Mutations in an antibody Fv designed against a Paenibacillus dehydrogenase

The target is a dehydrogenase from Paenibacillus, or possibly one domain of it: MPRISYEEAKAKYQLWNEAEDAIATGKAYSIAGRSLTRADMDTVLMMKRKYGRIVDAYENGGRRRSRTSGFYPVDR

The starting Fv, numbered sequentially along each chain, is: VH: QVQLVQSGAEVKKPGASVKVSCKASGYKFYLVPLHWVRQAPGQGLEWMGYINPPFDEIKYHQNFKDRVTMTRDTSISTAYMELSRLRSDDTAVYYCARGKPETGGDGAFHYWGQGTTVTVSS VL: DIVMSQSPSSLSASVGDRVTITCKSSQSLYDSIYNKNNLAWYQQKPGKSPKLLIYWASSLESGVPDRFSGSGSGTDFTLTISSLQPEDFATYYCQQSDSGYTFGQGTKLEIK

Nothing here has been assayed, and all structures and effects on binding are computed predictions.

(1) VH Pro33→Asp replaces a CDR-H1 proline that rests against target Ala32. The variant is predicted to bind more tightly than the start and becomes the working design. Aspartate keeps that contact, while VH Phe55 leaves target Ala32 and VH Arg72 loses its salt bridge to target Glu8. These contacts do not explain the gain.

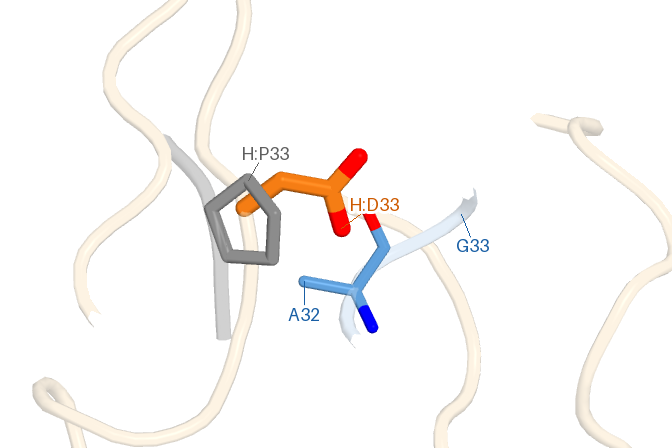
VH Pro33→Asp is shown with the old side chain in gray, the new one in orange, and target Ala32 and Gly33 in blue. Dashes in these pictures mark polar contacts in a single prediction; a bond that most other predictions lack is treated as absent in the text.

(2) VH Gly105→Pro and VH Gly107→Lys alter CDR-H3, where the backbone of Gly105 hydrogen-bonds to target Ser30 and Gly107 has no lasting contact. The pair is predicted to boost binding, and both are carried forward. Lysine lies against target Gly33, proline only grazes Ser30, and VH Pro54 loses its backbone hydrogen bond to target Trp16. Replacing two flexible glycines may steady the loop, although neither mutation can be credited alone.

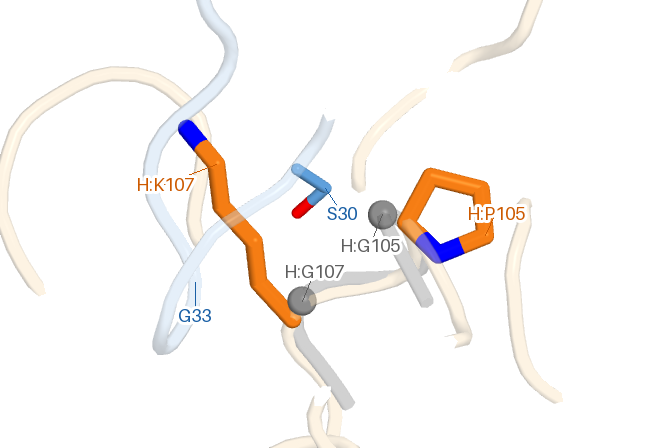
VH Gly105→Pro and Gly107→Lys are shown with target Ser30 and Gly33.

(3) VH Pro54→Ala changes a CDR-H2 residue nestled among target Leu15, Ile31 and Ala32, while VL Ile33→Leu changes a CDR-L1 residue touching target Thr37. This variant is predicted to bind far more weakly than the working design and is set aside. It cannot be placed reliably on the target, so its contacts are unknown. Losing the proline ring from a nonpolar patch is one possible cause.

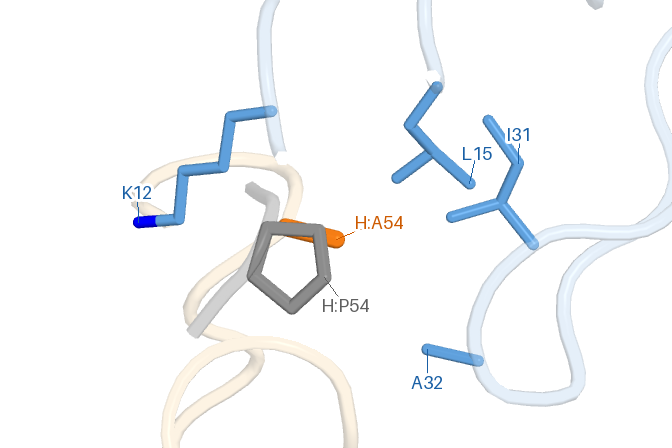
VH Pro54→Ala is shown with target Lys12, Leu15, Ile31 and Ala32.

(4) VH Asp33→Thr exchanges the acid beside target Ala32 for a neutral, branched residue. The mutation is predicted to diminish binding, so aspartate stays. Threonine hydrogen-bonds to the Ala32 backbone, but VH Asn52 loses its own bond there and VH Leu31 parts from target Lys12. Although bonds to target Trp16 and Glu8 return, the position may prefer an acid.

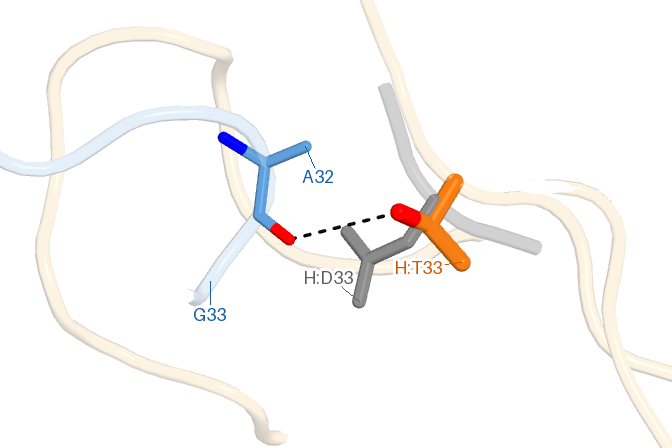
VH Asp33→Thr is shown with target Ala32 and Gly33.

(5) VH Leu31→Ile reshapes a CDR-H1 side chain lying on Ala11 and Lys12 of a target helix, and VL Ile33→Asp replaces the nonpolar contact with target Thr37. Binding is predicted to weaken, and neither is kept. The new isoleucine shifts to target Leu15, which VH Pro54 no longer touches, and aspartate scarcely reaches Thr37. Poorer packing at either site could be responsible.

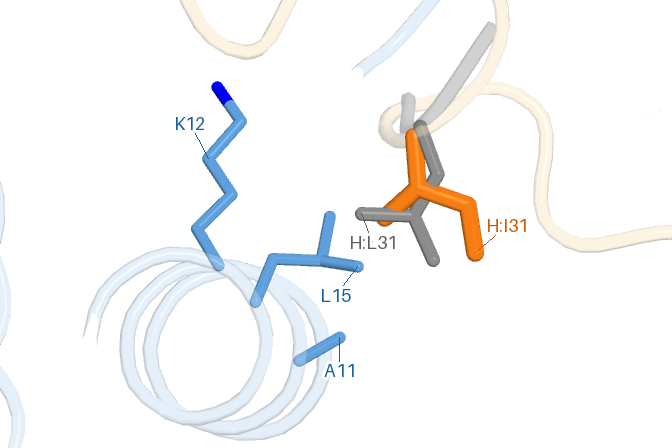
VH Leu31→Ile is shown with target Ala11, Lys12 and Leu15.

(6) VH Pro53→Ser and VH Pro54→Ala replace consecutive CDR-H2 prolines. The first bonds through its backbone to target Lys12, and the second meets target Leu15, Ile31 and Ala32. The mutations are predicted to diminish binding greatly and are dropped. No dependable bound structure emerges, but because proline restricts backbone motion, the loop may have lost its shape.

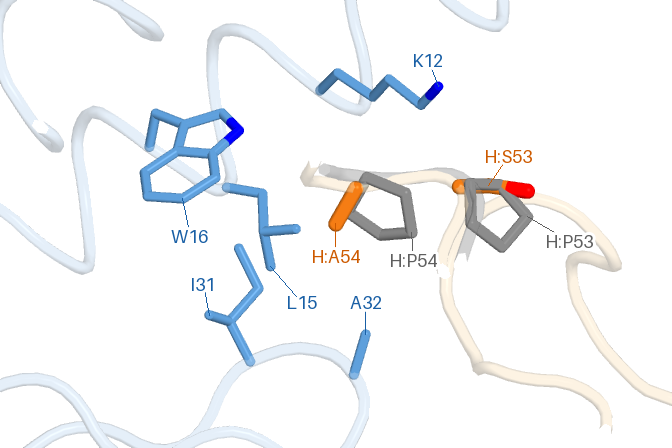
VH Pro53→Ser and Pro54→Ala are shown with target Lys12, Leu15, Trp16, Ile31 and Ala32.

(7) VH Asp33→Glu lengthens the acid at target Ala32, and VL Tyr34→Asn removes a CDR-L1 ring resting on target Ala28 and Ser35. Predicted binding is essentially unchanged, and the working design stands. Glutamate still touches Ala32 and asparagine hydrogen-bonds to Ser35, while VL Ile33 leaves target Thr37. Either acid may serve at VH position 33, though the two mutations could also offset each other.

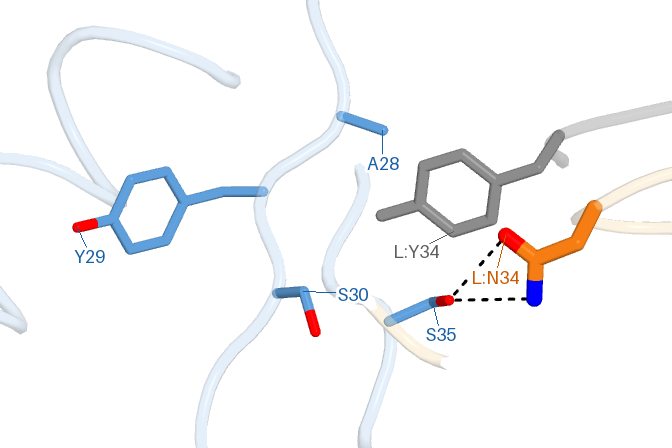
VL Tyr34→Asn is shown with target Ala28, Tyr29, Ser30 and Ser35.

(8) VH Pro53→Glu and VH Pro105→Asn replace one proline whose backbone bonds to target Lys12 and another that brushes target Ser30. The variant is predicted to bind much more weakly and is not retained. Glutamate keeps the backbone bond and adds a salt bridge to Lys12, but sits near the similarly charged target Glu8. Asparagine hydrogen-bonds to Ser30. Repulsion or looser loops may outweigh the added polar contacts.

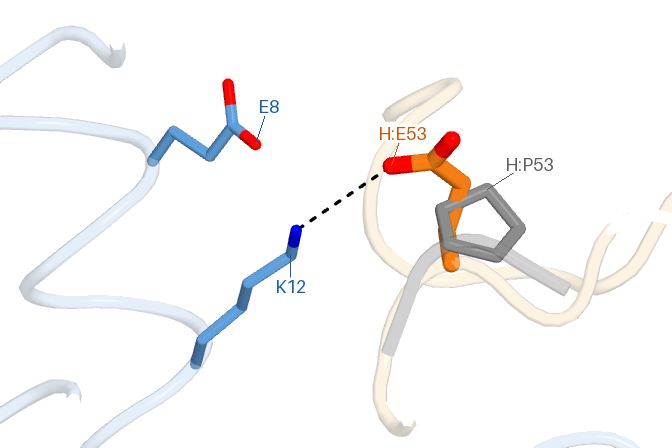
VH Pro53→Glu is shown with target Glu8 and Lys12.

(9) VH Lys107→Pro removes the side chain touching target Gly33, and VL Asn35→Gly alters a CDR-L1 residue with no persistent target contact. Together they are predicted to diminish binding sharply, and both are discarded. Neither new residue holds a contact with the target. The lost Gly33 contact may matter, as may altered backbone preferences in either loop.

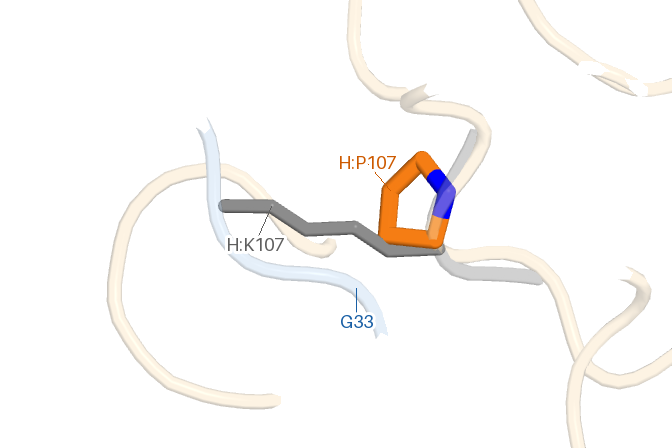
VH Lys107→Pro is shown with target Gly33.

(10) VH Leu31→Phe enlarges the residue on target Ala11 and Lys12, while VL Tyr34→His shrinks the ring on target Ala28 and Ser35. This combination is predicted to bind more weakly and is not adopted. Phenylalanine keeps Ala11 but trades Lys12 for target Leu15. Histidine hydrogen-bonds to Ser35 but gives up Ala28. Both replacements of VH Leu31 lose Lys12, suggesting that leucine fits this helix better, although neither is tested alone.

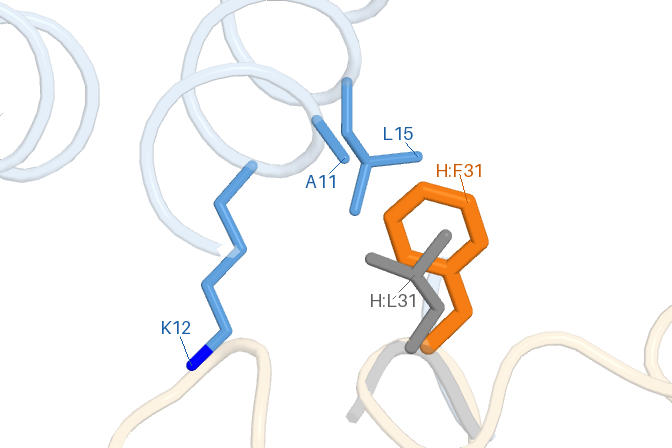
VH Leu31→Phe is shown with target Ala11, Lys12 and Leu15.

(11) VH Pro54→Met and VH Pro105→Tyr put larger side chains in place of the proline against target Leu15, Ile31 and Ala32 and the one skimming target Ser30. Far weaker binding is predicted, so both prolines remain. The modelled complex is too uncertain to assign contacts. Added bulk and lost rigidity are both plausible causes.

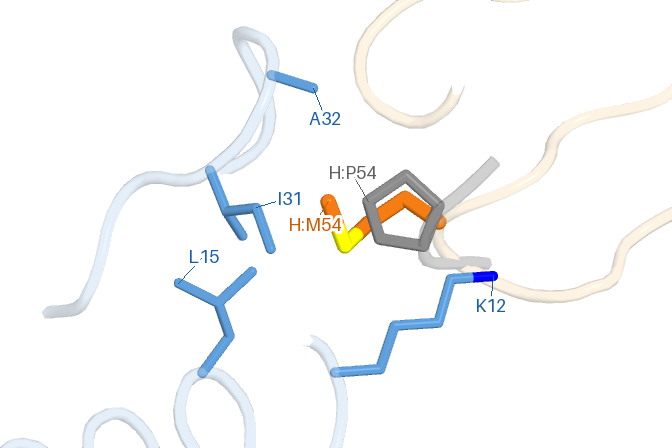
VH Pro54→Met is shown with target Lys12, Leu15, Ile31 and Ala32.

(12) VH Tyr50→Glu in CDR-H2 and VH Gly104→Ser in CDR-H3 change residues in marginal contact with target Arg34 and Ser30, respectively. The variant is predicted to bind more tightly, and both mutations enter the working design. Glutamate forms a salt bridge with Arg34, and the serine backbone hydrogen-bonds to Ser30. VH Asn52 also settles against Arg34, though the positive VH Lys59 now lies close to it. Charge pairing probably helps, but its share cannot be separated from that of the serine.

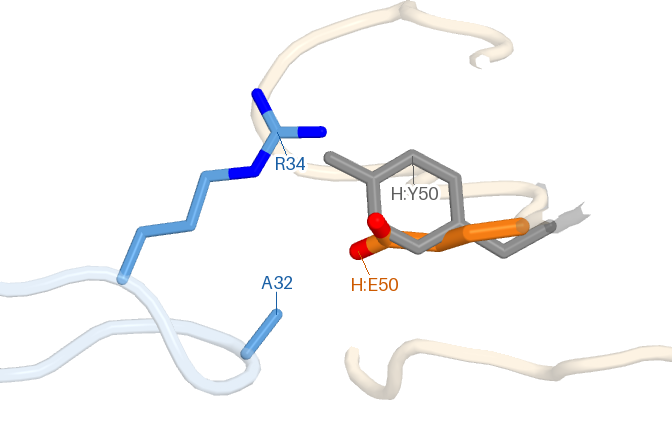
VH Tyr50→Glu is shown with target Ala32 and Arg34.

(13) VH Pro101→Gly changes a CDR-H3 residue that makes no consistent contact with the target. It is predicted to boost binding and is carried forward. Glycine only just reaches target Ala32, which hardly accounts for the gain. A freer backbone here may let neighbouring residues sit better against the target.

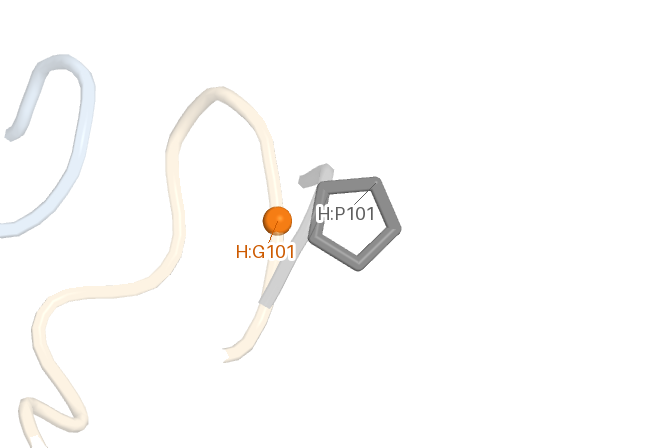
VH Pro101→Gly is shown, with no target residue near enough to draw.

(14) VH Glu57→Gln neutralises a CDR-H2 residue that forms a salt bridge with target Arg34. The variant is predicted to bind about as tightly as the working design, which keeps glutamate. Glutamine hydrogen-bonds to the same arginine, and this may suffice because VH Glu50 already supplies a countercharge.

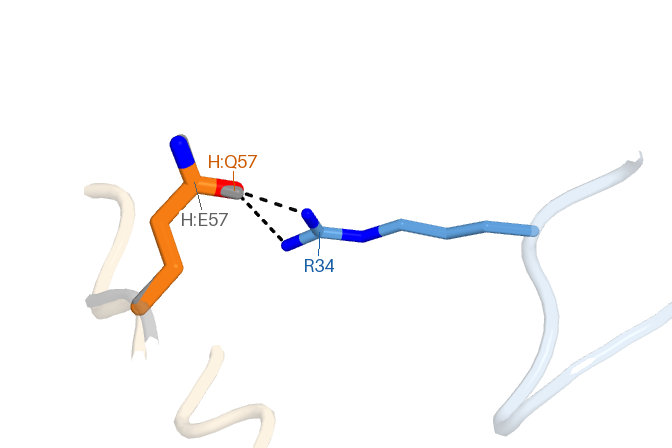
VH Glu57→Gln is shown with target Arg34.

(15) VH Pro54→Thr replaces a proline that now touches target Ile31 and Ala32 and bonds through its backbone to target Trp16. The mutation is predicted to diminish binding and is not kept. Threonine lies against Trp16 and Ile31 but loses the hydrogen bond and the Ala32 contact. This single change supports the inference that the rigid ring suits the site, consistent with the paired alanine and methionine variants.

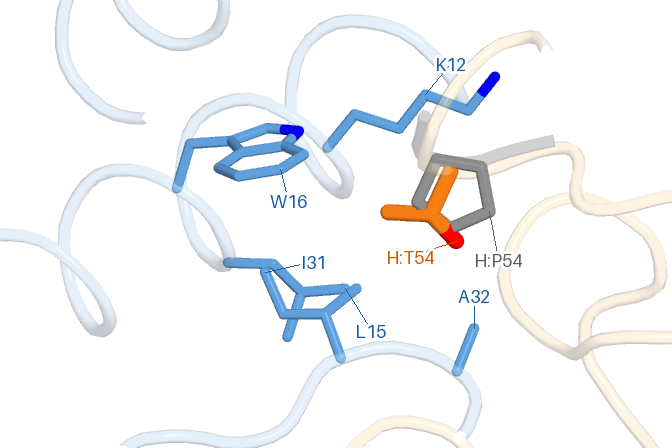
VH Pro54→Thr is shown with target Lys12, Leu15, Trp16, Ile31 and Ala32.

The best design overall is variant 13, which is predicted to bind far more tightly than the start through a confidently modelled interface. It carries Pro33→Asp, Tyr50→Glu, Pro101→Gly, Gly104→Ser, Gly105→Pro and Gly107→Lys, all in VH.

Its sequence is: VH: QVQLVQSGAEVKKPGASVKVSCKASGYKFYLVDLHWVRQAPGQGLEWMGEINPPFDEIKYHQNFKDRVTMTRDTSISTAYMELSRLRSDDTAVYYCARGKGETSPDKAFHYWGQGTTVTVSS VL: DIVMSQSPSSLSASVGDRVTITCKSSQSLYDSIYNKNNLAWYQQKPGKSPKLLIYWASSLESGVPDRFSGSGSGTDFTLTISSLQPEDFATYYCQQSDSGYTFGQGTKLEIK

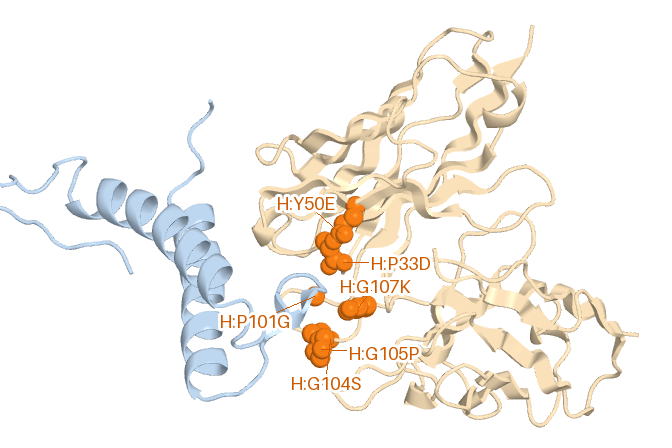
The whole complex shows the target in pale blue, the Fv in pale orange, and side chains that differ from the start as orange spheres.

Against this target, the predictions favour a rigid, nonpolar CDR-H2 tip, with VH Pro53, Pro54 and Phe55 together meeting target Lys12, Trp16, Ile31 and Ala32. Acids flank it, VH Glu50 pairing with target Arg34 and VH Asp56 with target Lys50, while VH position 57 tolerates a neutral amide. In CDR-H1, the preference appears to be leucine at 31 against the target helix and an acid at 33.

In CDR-H3, the favoured combination is glycine at 101, serine and proline at 104 and 105 beside target Ser30, and lysine at 107 against target Gly33. VL Ile33 and Tyr34 cover target Thr37, Ala28 and Ser35, although their individual importance is unresolved. The predictions argue against replacing VH Pro54, and more tentatively against disturbing VH Leu31, Pro53, Pro105 or Lys107, or giving up packing and loop shape for extra polar contacts.